# Substitutions in an antibody Fv against a carboxypeptidase regulatory-like domain

A phenylalanine lies on a strand of the target, the carboxypeptidase regulatory-like domain-containing protein of Salinivirga cyanobacteriivorans, in a site that also holds two consecutive aspartates. The binder, an antibody Fv, meets this aromatic ring with both VH and VL. All structures here are modeled, and every effect on binding is a prediction drawn from them, not a measurement.

Target sequence: MCFMKNLLKIIISLSTITFVACESQKHISVTVIDEVTRQPLDSVFVQVDAGKNGVYDKNSDDGFTDESGKYETHMMIGCSFGCYDIRMTYTKPGYEKLIQLNNTIDTISLNKK

Starting design: VH: QVQLQQSDAELVKPGASVKISCKASGYNSTGFKIHWAKQKPEQGLEWIGYIRSAFGEIKYNEKFKGKATLTADKSSSTAYMQLNSLTSEDSAVYFCKRTNLDHWGQGTTLTVSS VL: DIQMTQSPASLSVSVGETVTITCRASENIKGRLAWYQQKQGKSPQLLVYAADELADGVPSRFSGSGSGTQYSLKINSLQSEDFGSYYCQHERNNISTFGGGTRLEIK

Modelled complex:
């Protein structure tokens, strides 16, 4: 439950009370392709971690891309005192591992080894 | 590095129910999938199902529907598995684990005997 | 559901030998396979994920391989601490299936 509505309701005239903890969600949707051929890569192992200050222990998910190269999940991003950093790691046999922080693009290219 | 601590071993009578817990130390675990597996003595592992409570996700192996019920308590960062209508076939070690790359709990031994 | 057939069920080997454990899937699983080690009285520990990626901290004498329906875990130069049970696991759409296991005994 988000406390921000309750905070606004109680203290509209008071701006000195700082935050109320609020767990926000982000829908993550990426398509993974081969950099050279531009073809979708199925069965890429995707790991998504959330954290702060270089520690990714707030939540995570993982799974394989589907036949169209797509991976989707939801992440709690928490935004009390700053939102979590999101780390994404992509692993497939024959491809270089890719690690990204706070990615904003929805098409991810992997390079063959 | 989240550690998963499972509840202590249980000795129960046939026909009873039991609730096994799995607690993530120090962190809110509701944003992680918590999987459960069964291992009978000197036998392989069977997947039971998972819960990811923050997103309302629960999935069961069809074999365990009606036998197992997965729940979670957000305030205590604890996942639970309830096993109903116990028989000697339910005597096993039960493990919890987070997602595919994560640590397993230490296991909870369930013994069903009269 | 997908069935995973693991072989051999058990074997006894000496330190220094090379061991191969296999896992066959009832259909093409496209490399969606992991390998676990379980020492007696302990929880399973991840060795390999995504068919051939070593998990962090796993010695390089372990390797995974395979594609389609056939997958293998290889242990080169077996060490005394490698005894125990080994399991393959397939996962698709968050549904897991385990192989029957292989018990590795050290002579």
């Amino acid at each position: 439950m988000c406390f921000m509505k309750n905070l606004l309701k109680i203290i509209i005239s008071l701006s000195t009370i700082t935050f109320v903890a609020c767990e926000s969600q982000k829908h993550i949707s990426v398509t993974v392709i081969d950099e050279v051929t531009r073809q979708p890569l199925d069965s890429v192992f995707v790991q998504v971690d959330a954290g702060k200050n270089g520690v990714y222990d707030k939540n995570s998910d993982d799974g394989f891309t589907d036949e169209s190269g797509k991976y989707e999940t939801h992440m709690m991003i928490g935004c009390s005192f700053g939102c979590y950093d999101i780390r994404m790691t992509y692993t497939k046999p024959g491809y270089e591992k890719l690690i990204q922080l706070n990615n904003t693009i929805d098409t991810i290219s992997l390079n063959k080894k | 590095q989240v550690q998963l601590q499972q509840s202590d071993a249980e000795l129960v009578k046939p026909g009873a129910s039991v609730k096994i817990s799995c607690k993530a130390s120090g962190y809110n675990s509701t944003g992680f999938k918590i999987h459960w597996a069964k291992q009978k003595p000197e036998q392989g592992l069977e997947w039971i199902g998972y819960i990811r409570s923050a997103f309302g996700e629960i999935k069961y192996n069809e074999k365990f529907k009606g036998k197992a019920t997965l729940t979670a308590d957000k305030s205590s960062s604890t996942a639970y598995m309830q096993l109903n209508s116990l028989t000697s076939e339910d005597s096993a070690v039960y493990f919890c684990k987070r997602t595919n790359l994560d640590h397993w709990g230490q296991g909870t031994t369930l013994t069903v005997s009269s | 559901d997908i069935q995973m057939t693991q072989s051999p069920a058990s074997l006894s080997v000496s330190v220094g030998e090379t061991v191969t454990i296999t896992c066959r899937a009832s259909e093409n699983i496209k490399g969606r396979l992991a390998w676990y080690q379980q020492k007696q009285g302990k929880s399973p520990q991840l060795l390999v994920y995504a068919a051939d990626e070593l998990a962090d901290g796993v010695p390089s004498r372990f390797s995974g391989s395979g594609s389609g329906t056939q997958y293998s875990l290889k242990i080169n130069s077996l060490q005394s601490e490698d005894f125990g049970s080994y399991y393959c696991q397939h996962e698709r759409n968050n549904i897991s299936t385990f192989g029957g296991g292989t018990r590795l005994e050290i002579k």

Numbering is sequential along each chain. Binder residues carry the prefix VH or VL, and unprefixed residues belong to the target. Each trial makes one substitution in the template, the best design so far, and is judged against it.

## Trial 1: VH L101G

In the VH L101G mutant, predicted binding is greatly diminished. The CDR-H3 leucine rests against target F45 and Q47, whereas the glycine variant cannot be placed reliably. Losing the hydrophobic side chain probably uncovers the ring and may loosen the loop. The leucine stays.

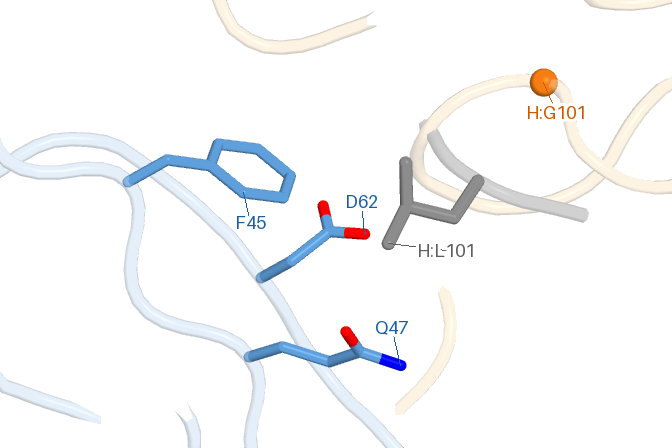
VH L101G laid onto the template's pose near F45, Q47 and D62, with the old side chain gray, the new residue orange and target residues blue. In every panel, a dashed line is a polar contact in that particular model; the text counts only contacts that most of the models share.

## Trial 2: VL E91Y

With VL E91Y, affinity is expected to decrease sharply. The CDR-L3 glutamate only grazes target F64, and tyrosine yields no dependable model of the complex. Although two aromatic rings could pair in principle, there may be too little room here. The template is unchanged.

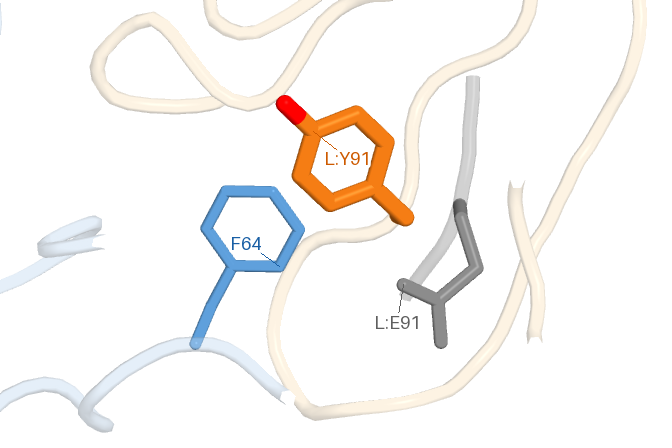
VL E91Y beside target F64.

## Trial 3: VH F32W

The computed effect of VH F32W on binding is negative. In CDR-H1, phenylalanine lies along target K58, N59 and S60. With tryptophan the binding geometry is uncertain, perhaps because the larger ring fits this stretch poorly. Phenylalanine is retained.

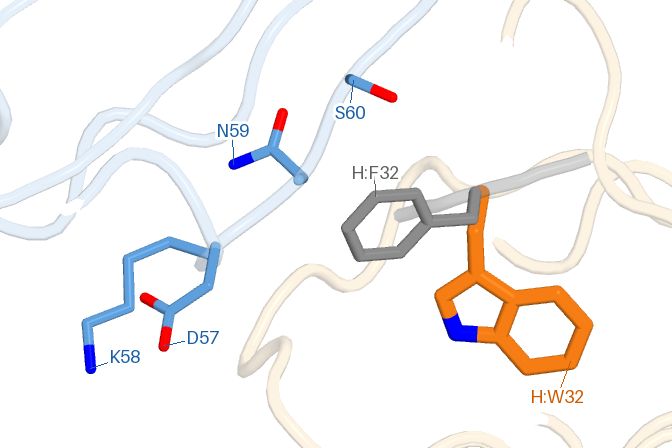
VH F32W laid onto the template's pose, with target D57, K58, N59 and S60.

## Trial 4: VL G31R

What VL G31R does is reduce predicted binding. This CDR-L1 glycine makes marginal contact with target F64, and the arginine variant has no convincing placement. A long, charged side chain may crowd the interface or disturb a loop shape that glycine permits. The substitution is dropped.

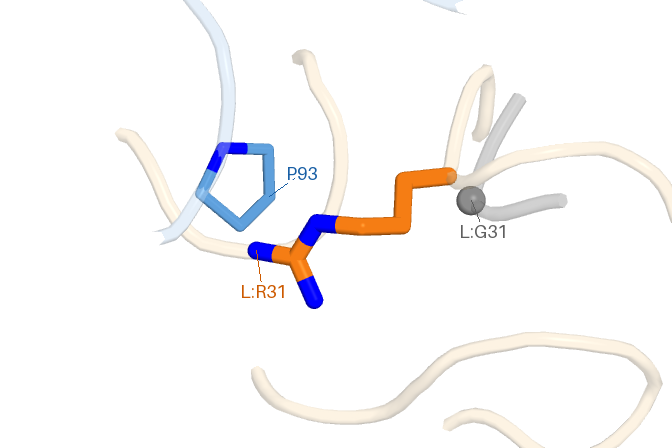
VL G31R laid onto the template's pose, near target P93.

## Trial 5: VH N28Y

The binder with VH N28Y is predicted to be stronger than the template. The CDR-H1 position itself does little directly: asparagine brushes target K58, and tyrosine brushes E23. Elsewhere, hydrogen bonds appear from VH S29 to N59, from VH R98 to S60 and from the VH L101 backbone to D62. Meanwhile VH F32 stops packing against N59 and S60, as does VH R52 against D61. The benefit therefore seems indirect, with the VH loops settling into better hydrogen bonding along the strand. This variant becomes the template.

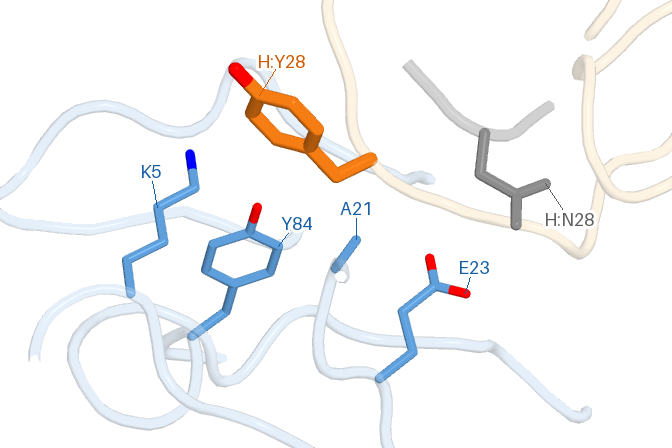
VH N28Y with target K5, A21, E23 and Y84, the old binder laid onto the new pose.

## Trial 6: VH Y28T

With VH Y28T, modeled binding goes down. Tyrosine's faint contact with target E23 gives way to a threonine with no persistent partner. So small a contact hardly explains the loss, and tyrosine may matter more for the shape of CDR-H1. It is kept.

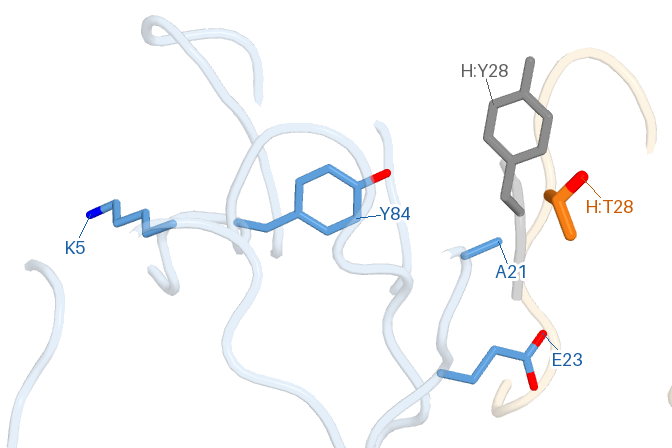
VH Y28T with target K5, A21, E23 and Y84.

## Trial 7: VL A50D

In the VL A50D mutant, predicted binding is roughly preserved. The CDR-L2 alanine sits against target F45, but the aspartate variant adopts a different pose, contacting K58 and N59 and hydrogen bonding to the N59 backbone. A carboxylate plausibly prefers these polar neighbors, so the tie is no evidence that charge is tolerated beside F45. The template keeps alanine.

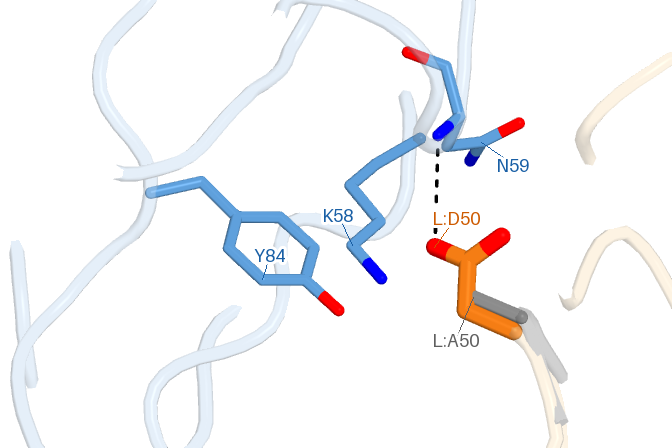
VL A50D with target K58, N59 and Y84, the old binder laid onto the new pose.

## Trial 8: VH N100S

With VH N100S, affinity is expected to increase. At this CDR-H3 position, both residues touch target F45 and hydrogen bond to D62 through backbone and side chain. Only asparagine also presses against D62, suggesting that the shorter serine supplies the same bonds with less crowding. Serine is carried forward in the new template.

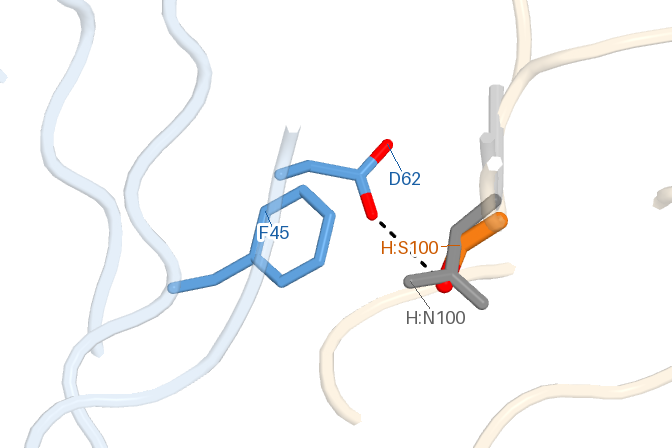
VH N100S with target F45 and D62.

## Trial 9: VH G31S

The computed effect of VH G31S is about neutral. Glycine in CDR-H1 scarcely reaches target M76, while serine lies against it. However, VH S29 loses its hydrogen bond to the M76 backbone, and the two changes may cancel. The substitution is not adopted.

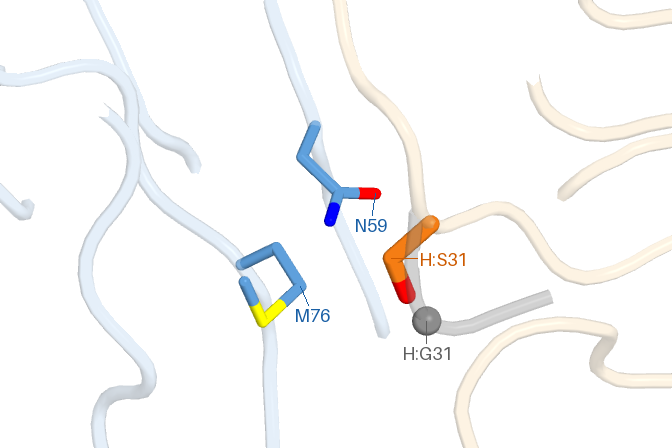
VH G31S with target N59 and M76.

## Trial 10: VH F55D

What VH F55D does is leave predicted binding much as it was. The CDR-H2 phenylalanine covers target Q25 and H74; aspartate gives up Q25 but stays against H74 and hydrogen bonds to it. VH A54 gains packing with H74 and M75, and VH K33 with D61, while VH R52 loses its salt bridge to D61. This polar patch appears to accept either chemistry through compensating contacts. Phenylalanine remains.

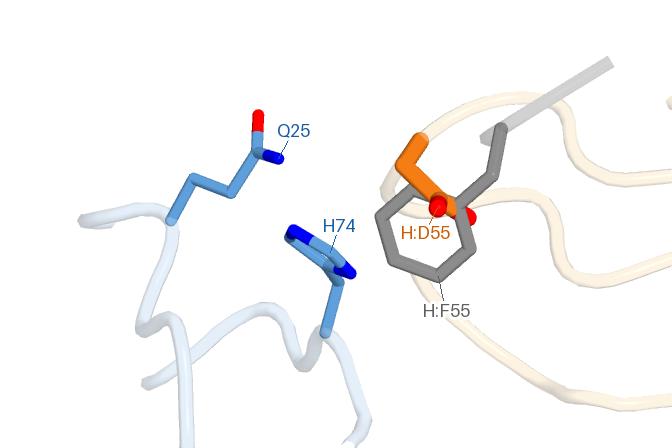
VH F55D with target Q25 and H74.

## Trial 11: VL A50F

The binder with VL A50F is predicted to be far weaker than the template. Alanine fits a methyl group against target F45, whereas phenylalanine leaves the complex without a trustworthy pose. The space probably cannot hold a large, rigid ring. The variant is discarded.

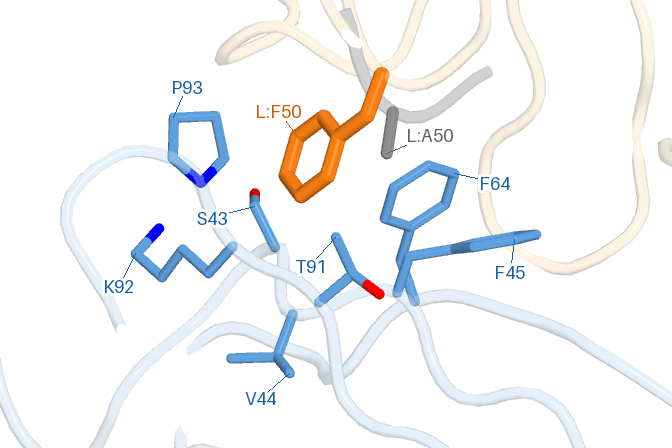
VL A50F among target residues including F45, F64, T91 and P93.

## Trial 12: VH Y28H

With VH Y28H, modeled binding falls steeply. In the current template the tyrosine skims target K58 and N59; histidine instead skims K5 and E23, and VL R92 gains a salt bridge to E67. These contacts do not explain the loss, but an aromatic ring alone evidently does not suffice. Tyrosine stays.

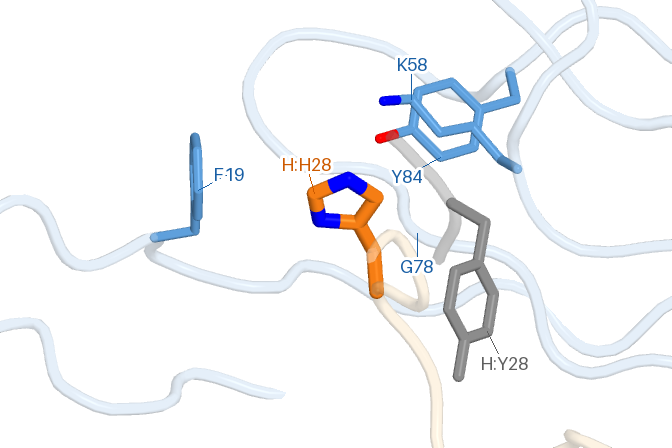
VH Y28H with target F19, K58, G78 and Y84, the old binder laid onto the new pose.

## Trial 13: VH K33N

In the VH K33N mutant, predicted binding is severely diminished. The CDR-H1 lysine forms a salt bridge with target D61, and with asparagine no reliable arrangement emerges. A shorter, neutral amide presumably offers neither the reach nor the charge that this acidic strand calls for. Lysine is retained.

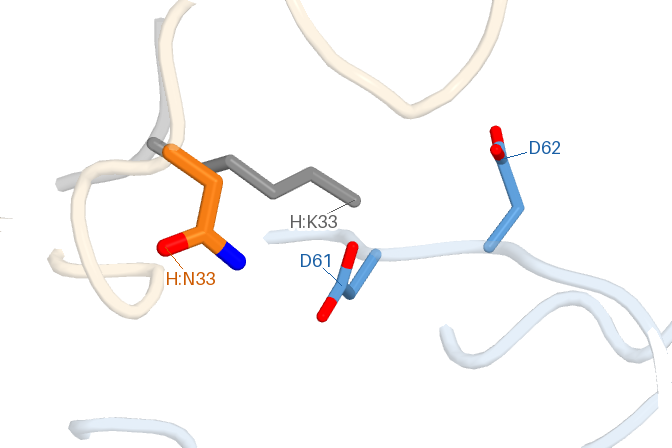
VH K33N laid onto the template's pose, with target D61 and D62.

## Trial 14: VL E53D

With VL E53D, affinity is expected to decrease greatly. The CDR-L2 glutamate lies against target T91 and forms a salt bridge with K97. The aspartate variant takes another pose, in which the residue contacts and hydrogen bonds to Y84. Since charge is conserved, the likely cause is reach: one methylene fewer may leave K97 too distant. The template stands.

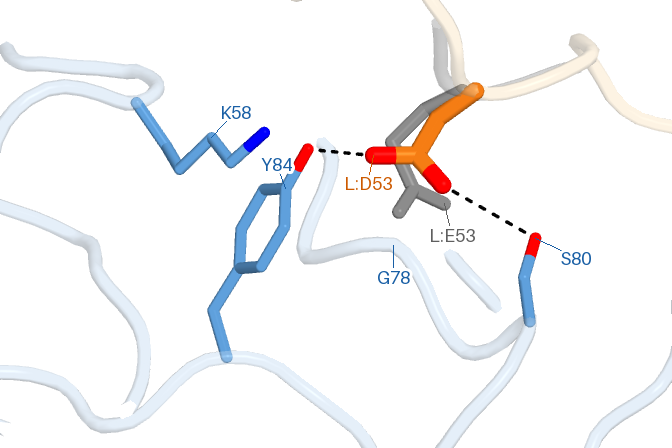
VL E53D with target K58, G78, S80 and Y84, the old binder laid onto the new pose.

## Trial 15: VL D52E

The computed effect of VL D52E on binding is positive. Both acidic residues rest on target P93 from CDR-L2, so the contacts leave the gain unexplained, although the extra methylene might fit the proline ring better. Glutamate enters the template.

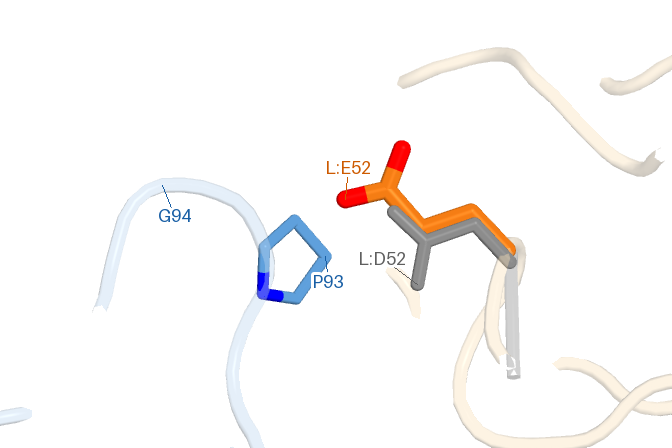
VL D52E with target P93 and G94.

## Trial 16: VL A50I

What VL A50I does is leave predicted binding about level. Isoleucine extends alanine's contact with target F45 to F64, T91 and P93. VL R32 gains a salt bridge to D42 and a hydrogen bond to the T65 backbone, and VL E91 no longer sits close to the like-charged D62. Against this, VL E53 loses its salt bridge to K97, which may offset the gains. Alanine is kept.

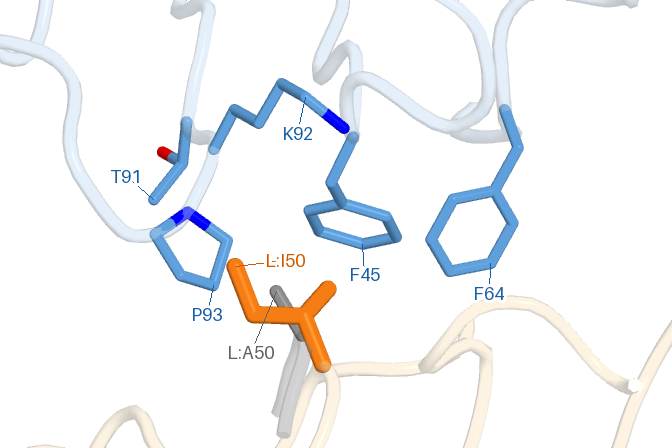
VL A50I with target F45, F64, T91, K92 and P93.

## The resulting design and its interface

The best design carries VH N28Y, VH N100S and VL D52E. It is predicted to bind far better than the starting design, and its interface is modeled with confidence.

Final design: VH: QVQLQQSDAELVKPGASVKISCKASGYYSTGFKIHWAKQKPEQGLEWIGYIRSAFGEIKYNEKFKGKATLTADKSSSTAYMQLNSLTSEDSAVYFCKRTSLDHWGQGTTLTVSS VL: DIQMTQSPASLSVSVGETVTITCRASENIKGRLAWYQQKQGKSPQLLVYAAEELADGVPSRFSGSGSGTQYSLKINSLQSEDFGSYYCQHERNNISTFGGGTRLEIK

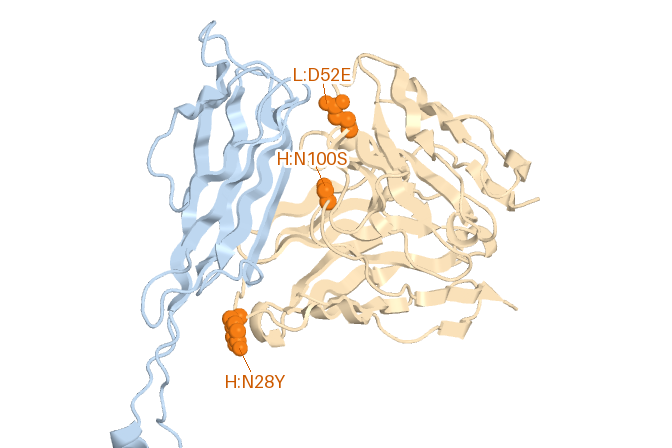
The whole final complex, with the target pale blue, the binder pale orange and the side chains that differ from the start as orange spheres.

Around target F45, the predictions favor closely fitted cover from VH L101, VL Y49 and VL A50. VH position 101 needs its hydrophobic bulk, while VL position 50 accepts alanine or isoleucine; phenylalanine there fares badly, and aspartate changes the pose.

Along the acidic strand, they favor positive charge and hydrogen bond donors: VH K33 and VH R52 facing D61, and a compact serine at VH position 100 facing D62. In CDR-L2, glutamate is preferred to aspartate both at VL position 52, against P93, and at VL position 53, which reaches K97. Tyrosine is the best residue tried at VH position 28 despite little direct contact, whereas VH positions 31 and 55 tolerate serine and aspartate, respectively.

The models argue against shortening VH L101, VH K33 or VL E53, and against the bulkier residues tried at VH F32, VL G31 and VL E91. They also give little reward for a new contact that costs an existing hydrogen bond or salt bridge.